Target, a DUF1566 domain-containing protein from Myxococcota: MKRLLPRLVLGALAIAMPAAAAAPRDPPQYKFFDKDDPTIKDNFTLLEWDRRALITDATWAVADTSCSFLFGNTGRLPTIKELLTILDEDPHEKFEFGKIVFKMIDQDAFDGAQGTPVDLPYWTSTPAPDGKLWTLDFSTGAMVPKLATEKGNARCVR

Starting binder, a nanobody (VHH): QVQLVESGGGLAKPGGSLRLSCVATGTIDGGSPFGWYRQAPGKDRELVAEIARESKTNYADSVKGRFTISRDDAKNAVYLQMSDLKSEDTAVYYCNIYGIDYGRSHITPDQYWGQGTRVTVSS

Structure prediction before any mutation:
């Protein structure tokens, strides 16, 4: 490169990240988290979630009670509206254990493919018609009404 | 460890009534759900009724309006009042409680079962 690149200094001055680069940026939805943290905060809703769906294959009452013991006894089942806020309508395929894994949730935030099993839909606290409760299926995004005596998974919130 | 003892089973006529009792001993988390399950011969065990915190109750469709679950937290007891009994209600009835080991990184709630009490509804 020839010594005529004093104009490169001019170009470098033009790319100097001025004090405007210190301007606030919109935060990502999920807090950039410590991999060992058991919880994740949604910066858009201010809800705090378990990073894993730790309650699996449970009746509604078991899920509700189990959530109530989490977060230092401040946890609960989400409402259907709250649970929908973590549904990812444009999910990325993820390759794990030699398989393509497709789940409608941010798998980096919610502890990968293992953090959200989709063998059963997820309980909410929201009543559905005919004495049922709404659930959410993260493999399809469908809302599914279920009897409280049936089985589902749960992701607890506070 | 939790131990559960069921009682109150027996023979009933169709349309009759029975009251099942289950007493739990050992360390029990406050508000843990109690359940009644039943297993008819040759069939899988099925949930009949459960009672959760704040005395919220849930019933299988097959027993709604006929069976009532209740709890006495002072005695660590759960009851199943069975009315309008039908031959389809013939089964061994099991009491169940969920133990929740919170503070672990993984929570599949442990289930504790009683020995069962037999209910026979004969025509």
């Amino acid at each position: 490169m020839k010594r005529l690149l004093p104009r490169l200094v001019l170009g470098a001055l033009a790319i100097a990240m001025p004090a405007a680069a210190a301007a606030p940026r919109d935060p990502p939805q999920y807090k950039f988290f410590d991999k060992d943290d058991p919880t994740i905060k949604d910066n858009f809703t201010l809800l705090e979630w378990d990073r894993r769906a730790l309650i699996t294959d449970a009746t509604w009452a078991v899920a509700d009670t189990s959530c109530s013991f989490l977060f230092g006894n401040t946890g609960r089942l989400p409402t259907i509206k709250e649970l929908l806020t973590i549904l990812d309508e444009d999910p990325h395929e993820k390759f794990e254990f030699g398989k393509i894994v497709f789940k409608m949730i941010d798998q980096d935030a919610f502890d990968g493919a293992q953090g959200t099993p989709v063998d059963l839909p997820y309980w909410t606290s929201t009543p559905a018609p005919d004495g049922k409760l709404w659930t959410l299926d993260f493999s399809t995004g469908a809302m599914v009404p279920k009897l409280a005596t049936e089985k589902g998974n749960a992701r607890c919130v506070r | 460890q939790v131990q559960l003892v069921e009682s109150g089973g027996g023979l009933a006529k169709p349309g009759g009534s029975l009251r099942l009792s289950c007493v739990a001993t050992g360390t029990i988390d406050g508000g843990s759900p109690f359940g009644w399950y039943r297993q008819a011969p040759g069939k899988d065990r099925e949930l009949v009724a459960e009672i959760a915190r704040e005395s919220k109750t849930n019933y299988a469709d097959s027993v709604k309006g006929r069976f009532t679950i209740s709890r006495d937290d002072a005695k660590n007891a759960v009851y199943l009042q069975m009315s309008d009994l039908k031959s389809e209600d013939t089964a061994v009835y099991y009491c169940n409680i969920y133990g929740i080991d919170y503070g672990r990184s993984h929570i599949t709630p442990d289930q504790y079962w009683g020995q069962g009490t037999r209910v026979t509804v004969s025509s």

The target site comprises a helical stretch from Trp60 to Phe69 and nearby loops, including those around Ile55, Leu70 and Ala148. The starting nanobody has no reliably predicted position on the target. All structures and outcomes here come from computation, not from experiment. Numbering is sequential along each chain and follows no antibody scheme.

## Trial 1: Across the CDRs

Q: What do the binder mutations p.Gly31Ile, p.Arg53Lys and p.Thr108Ser, one in each CDR loop, achieve?

A: The variant ranks worse, so the start remains the running best. Neither design is placed with confidence, so contacts cannot explain the difference.

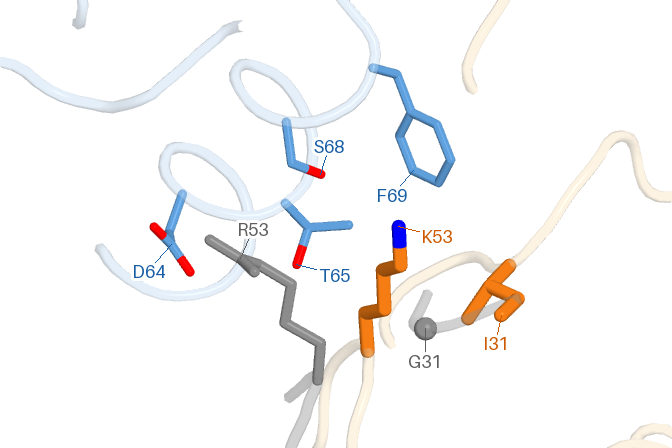
Binder mutations p.Arg53Lys and p.Gly31Ile, with old side chains gray, new ones orange, and target Asp64, Thr65, Ser68 and Phe69 blue. The close-ups each come from a single predicted structure, whose polar contacts are dashed; a bond that most other predictions lack is treated as absent in the text.

## Trial 2: Serine at 53

Q: How does p.Arg53Ser in CDR2 fare alone?

A: It ranks worse and is dropped. A long, positive side chain becomes short and neutral, but no dependable pose links that change to a contact.

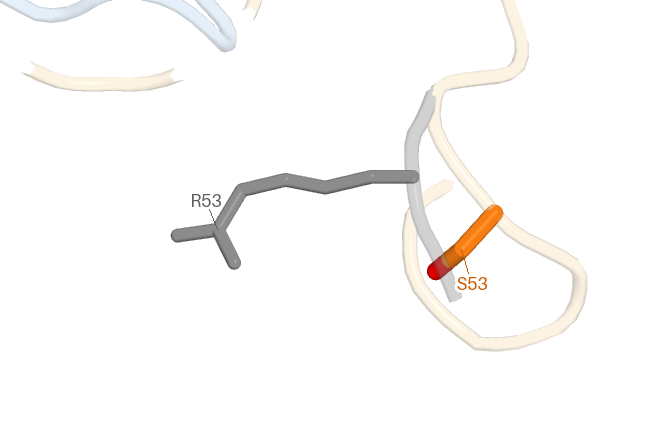
The p.Arg53Ser mutation, with the old binder superimposed on the new pose and no target residue near enough to draw.

## Trial 3: Leucine and two arginines

Q: What follows from p.Gly30Leu in CDR1, p.Asn58Arg in CDR2 and p.Ile107Arg in CDR3?

A: This combination ranks worse than the start, which stays. It adds positive charge, but placement remains uncertain, leaving the cause unknown.

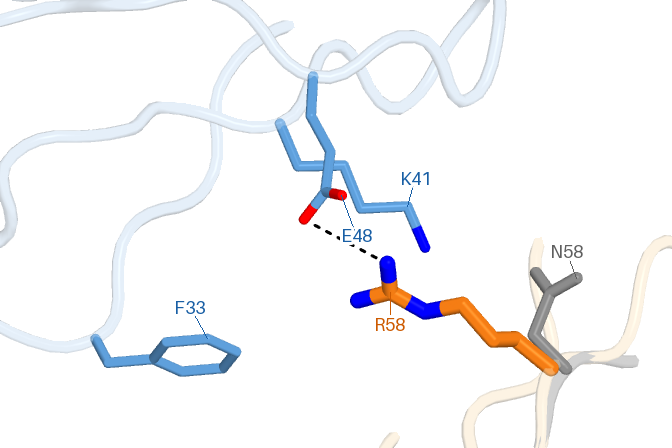
The p.Asn58Arg mutation with target Phe33, Lys41 and Glu48, the old binder superimposed on the new pose.

## Trial 4: Within CDR3

Q: What happens when CDR3 takes p.Tyr102Val, p.Ser105Asn and p.Pro109Tyr?

A: The design ranks far better and becomes the running best, carrying all three forward. It now has a credible pose: binder Val102 rests against target Phe69 and Leu70, and binder Tyr109 against target Val62. Binder Asn105 only grazes target Arg52, Ala53 and Gln114.

Covering hydrophobic side chains at both ends of the helix plausibly anchors the loop, and removing proline may free its backbone. No single mutation can be credited.

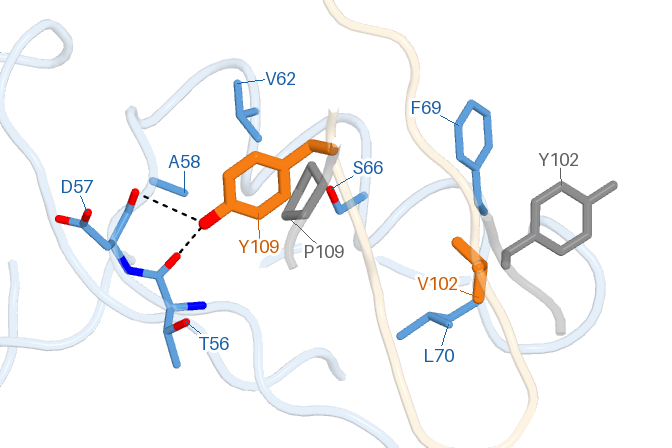
Mutations p.Pro109Tyr and p.Tyr102Val among target residues including Val62, Ser66, Phe69 and Leu70.

## Trial 5: Glutamate at 30

Q: What does p.Gly30Glu in CDR1 do?

A: The ranking hardly moves, and the mutation is not kept. Binder Gly30 only brushes target Phe69, and glutamate finds no consistent partner, suggesting a peripheral position.

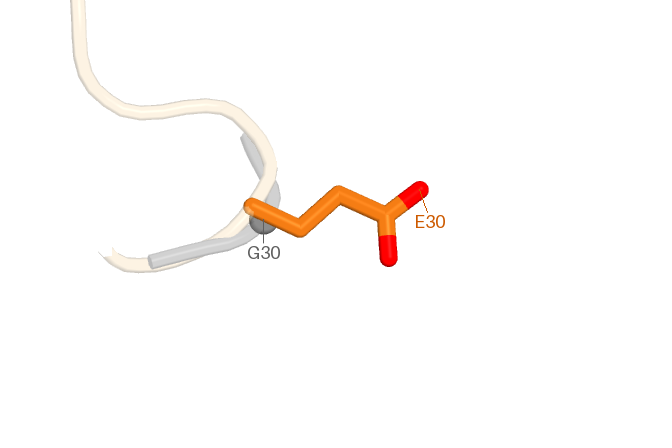
The p.Gly30Glu mutation, with no target residue close enough to show.

## Trial 6: Positions 33, 102 and 106

Q: How do p.Pro33Val in CDR1 and p.Val102Leu and p.His106Arg in CDR3 fare together?

A: They rank far worse and are discarded. Binder Val33 meets target Ala61, Val62 and Thr65, as proline does. Binder Leu102 keeps target Phe69 but loses Leu70, and residue 106 makes only glancing contact either way.

Elsewhere, binder Gly31 loses its backbone hydrogen bond to target Thr65, binder Ala52 loses its packing against target Ala61, and binder Lys56 replaces Arg53 in the salt bridge to target Asp64. The longer leucine may fit poorly, but its effect is not isolated.

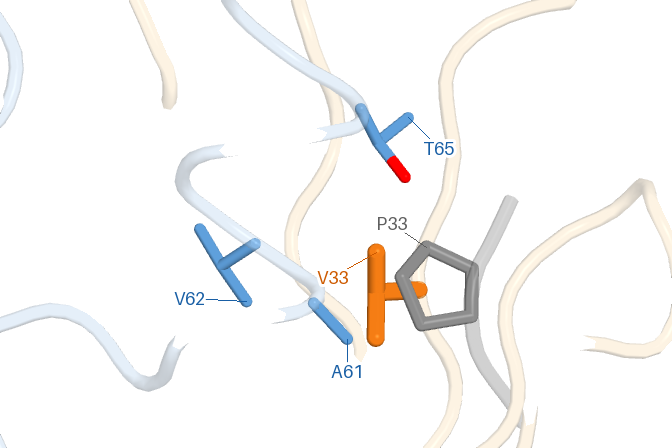
The p.Pro33Val mutation beside target Ala61, Val62 and Thr65.

## Trial 7: Two acids and a serine

Q: What comes of p.Gly31Asp in CDR1 with p.Ala52Ser and p.Arg53Glu in CDR2?

A: The result ranks far worse and is set aside, with no trustworthy pose. In the running best, these binder positions respectively hydrogen-bond to target Thr65, lie against Ala61 and form a salt bridge with Asp64. New negative charges near that aspartate could be repelled, though all three mutations may contribute.

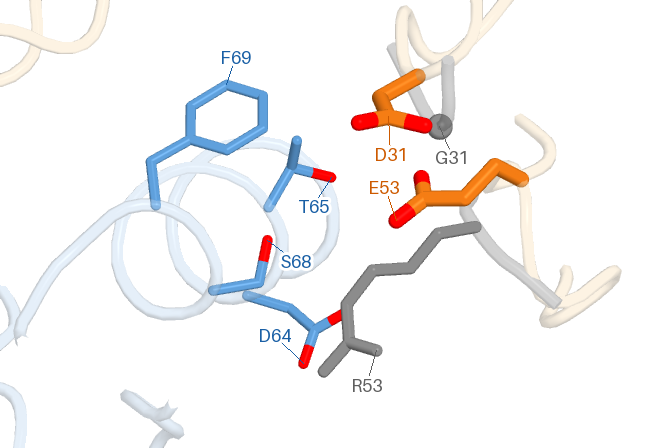
Mutations p.Arg53Glu and p.Gly31Asp overlaid on the earlier pose, with target Asp64, Thr65, Ser68 and Phe69.

## Trial 8: Positions 33, 103 and 109

Q: Where do p.Pro33Gln in CDR1 and p.Gly103Asn and p.Tyr109Phe in CDR3 leave the design?

A: It ranks far worse, so the running best stands. The variant cannot be placed reliably. Beforehand, binder Pro33 and Tyr109 both contact target Val62, while binder Gly103 has no steady partner. A longer, polar glutamine may suit that helix face poorly, but losing glycine's flexibility or tyrosine's hydroxyl could also matter.

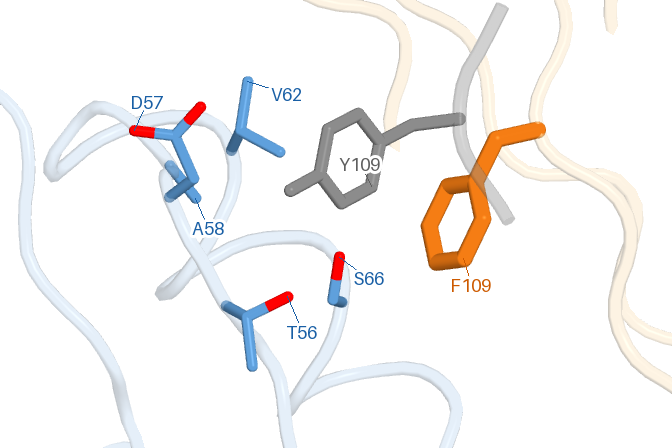
The p.Tyr109Phe mutation overlaid on the earlier pose, with target residues including Val62 and Ser66.

## Trial 9: Glutamine at 53

Q: What is the effect of p.Arg53Gln alone in CDR2?

A: Glutamine ranks worse, and arginine stays. Binder Arg53 forms a salt bridge with target Asp64 and leans on Ser68, whereas glutamine offers only a hydrogen bond to Asp64. The neutral, shorter side chain probably cannot make up for the lost charge pairing and packing.

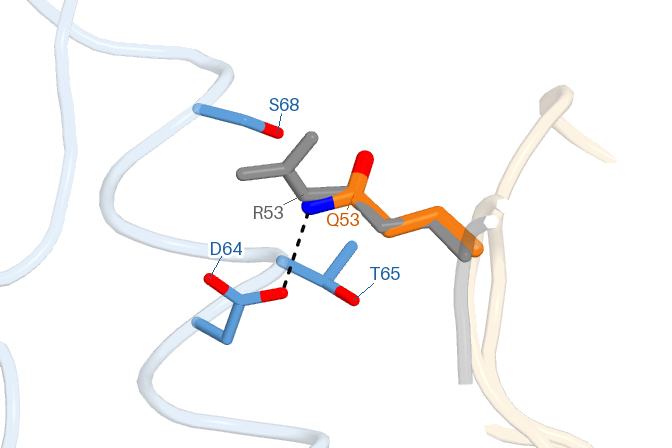
The p.Arg53Gln mutation near target Asp64, Thr65 and Ser68.

## Trial 10: Valine and two methionines

Q: How does the design respond to p.Ile100Val, p.His106Met and p.Ile107Met in CDR3?

A: It ranks far worse, and none is retained. The pose becomes uncertain. In the running best, binder Ile100 covers target Thr65, Ser66 and Phe69, while binder Ile107 nestles among target Ala53, Ile55, Ser66 and Leu70. Binder His106 makes little contact. All the replacements are hydrophobic, which suggests that size and branching matter too.

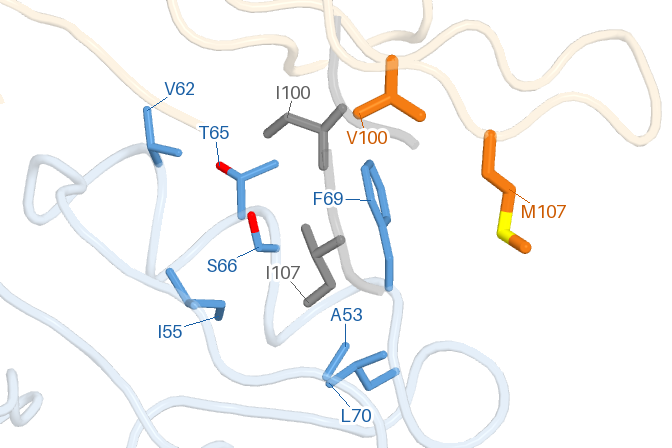
Mutations p.Ile107Met and p.Ile100Val overlaid on the earlier pose, with target residues including Ile55, Ser66, Phe69 and Leu70.

## Trial 11: Positions 31, 33 and 58

Q: What about p.Gly31Tyr and p.Pro33Val in CDR1 with p.Asn58Ser in CDR2?

A: This trio ranks better and enters the running best. Binder residue 31 trades its backbone hydrogen bond to target Thr65 for packing against Phe69. Binder Val33 preserves proline's helix contacts, while binder Ser58 only skims target Ala148, which asparagine contacts more fully.

Binder Tyr109 gains a hydrogen bond to target Ser66. Binder Lys56 leaves target Trp60 and takes over the Asp64 salt bridge from binder Arg53, and binder Ala52 loosens from target Ala61. The aromatic contact and new hydrogen bond may explain the gain, but the mutations are not tested separately.

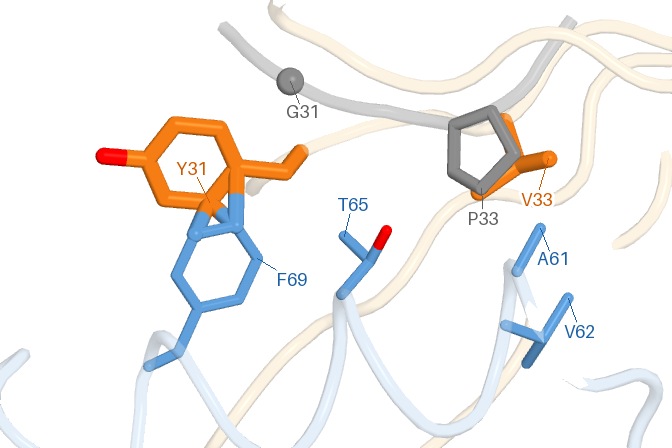
Mutations p.Pro33Val and p.Gly31Tyr with target Ala61, Val62, Thr65 and Phe69.

## Trial 12: Threonine at 52

Q: How does p.Ala52Thr in CDR2 compare?

A: Threonine ranks better and is carried forward. Binder Ala52 scarcely reaches target Ala61 and Thr65, whereas the larger threonine sits against Ala61, probably filling a small gap. Binder Lys56 regains target Trp60. The gain comes despite binder Glu54 now lying near the like charge of target Asp64.

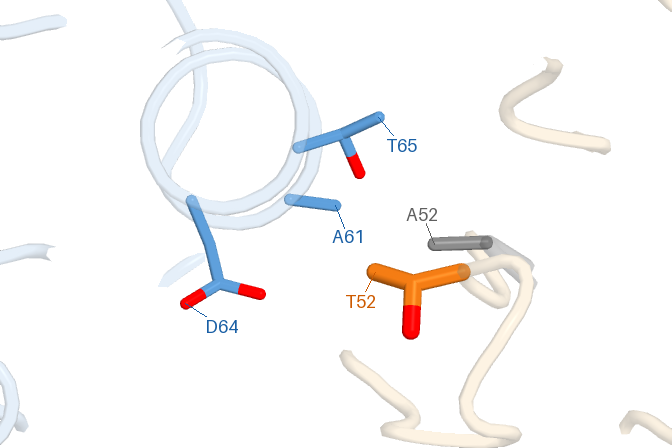
The p.Ala52Thr mutation beside target Ala61, Asp64 and Thr65.

## Trial 13: Glutamine and two aromatics

Q: What results from p.Glu50Gln and p.Ser58Phe in CDR2 with p.Ile100Tyr in CDR3?

A: The variant ranks far worse and is dropped. Binder Gln50 keeps the hydrogen bond to target Thr59 but loses Ala61. Binder Phe58 turns light touches into packing against target Trp60, Ala61 and Ala148. Binder Tyr100 adds contact with target Phe69 and hydrogen bonds to Ser66 and the Val62 backbone.

However, the pose shifts, and binder Tyr31, Lys56 and Ile107 lose target Phe69, Trp60 and Ile55, respectively. The bulky rings may gain local contacts at the expense of the overall fit.

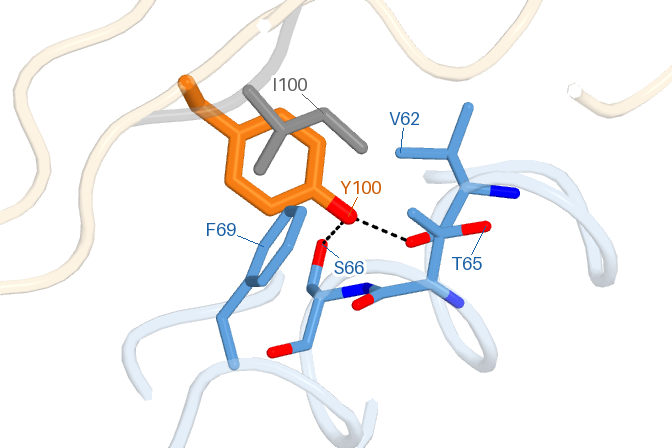
The p.Ile100Tyr mutation with target Val62, Thr65, Ser66 and Phe69.

## Trial 14: Asparagine at 32

Q: What does p.Ser32Asn in CDR1 bring?

A: It ranks about level with the running best and is not adopted. Unlike serine, binder Asn32 settles against target Thr65 and Phe69, but binder Tyr31 loses its own contact with that phenylalanine. The gain and loss may cancel.

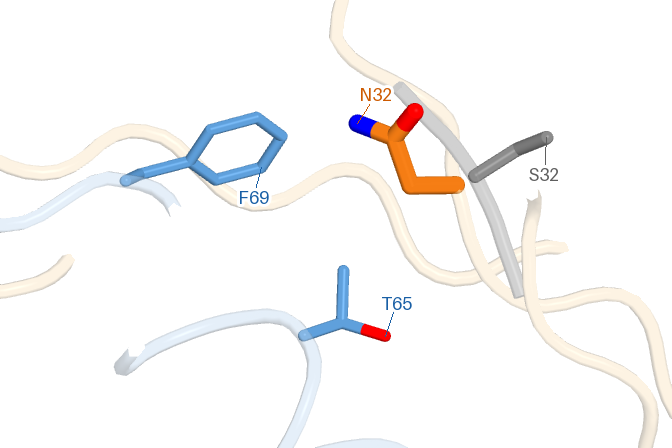
The p.Ser32Asn mutation beside target Thr65 and Phe69.

## Trial 15: Positions 50, 59 and 103

Q: How do p.Glu50Ser and p.Tyr59His in CDR2 fare with p.Gly103Arg in CDR3?

A: Together they rank far worse, leaving the running best unchanged. No convincing pose remains. Binder Glu50 originally hydrogen-bonds to target Thr59 and contacts Ala61, while binder Tyr59 and Gly103 merely graze target Thr149 and Arg52, respectively. Serine may be too short to replace glutamate, and the added arginine may repel target Arg52, but these causes cannot be separated.

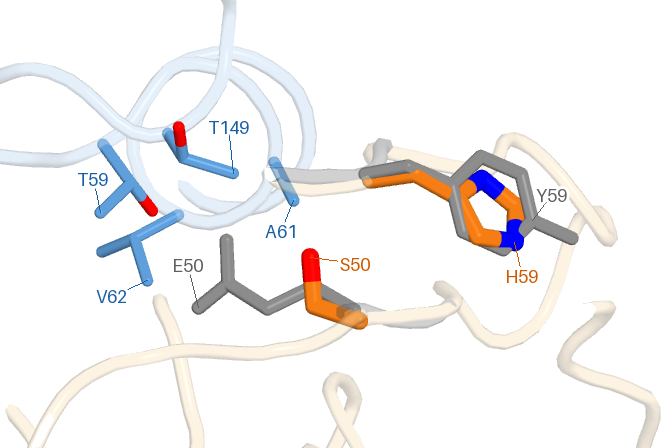
Mutations p.Glu50Ser and p.Tyr59His overlaid on the earlier pose, with target Thr59, Ala61, Val62 and Thr149.

## The overall best

The design from trial 12 is the overall best: QVQLVESGGGLAKPGGSLRLSCVATGTIDGYSVFGWYRQAPGKDRELVAEITRESKTSYADSVKGRFTISRDDAKNAVYLQMSDLKSEDTAVYYCNIYGIDVGRNHITYDQYWGQGTRVTVSS

It carries p.Gly31Tyr, p.Pro33Val, p.Ala52Thr, p.Asn58Ser, p.Tyr102Val, p.Ser105Asn and p.Pro109Tyr. It ranks far better than the start, and its interface is predicted with moderate confidence.

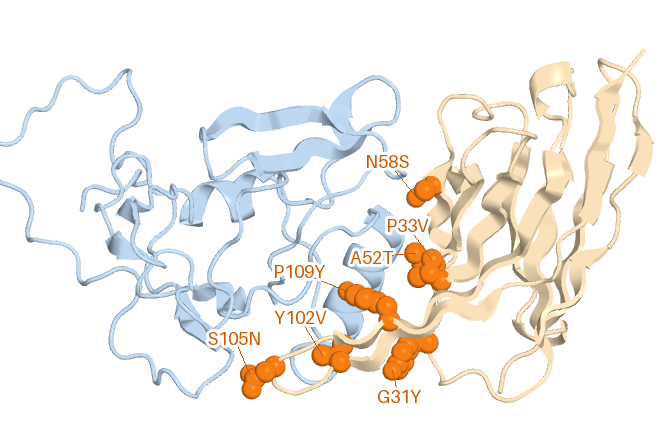
The whole final complex, with the target pale blue, the binder pale orange and side chains that differ from the start as orange spheres.

## What this target wants

The predictions favor closely fitted cover of the target helix and its neighbors. In CDR3, that means branched hydrophobic side chains: binder Ile100 on target Thr65 and Ser66, Val102 on target Phe69 and Leu70, and Ile107 on target Leu54 and Ile55. Binder tyrosines extend the cover, with Tyr31 on target Phe69, Tyr98 and Tyr109 on target Val62, and Tyr109 also hydrogen-bonding to target Ser66. Compact side chains at binder positions 33 and 52 suit the surface around target Ala61.

The favored design also gives target Thr59 a hydrogen-bond partner, binder Glu50, and target Asp64 a positive partner, binder Lys56.

The predictions disfavor replacing the residue that forms the salt bridge to target Asp64 with a neutral one. With less certainty, because the mutations come in groups, they also argue against adding acids nearby, reshaping the binder's side chains at 100, 102 and 107, putting a long polar residue at 33, or shortening Glu50. Extra contacts are not favored when they displace the rest of the interface.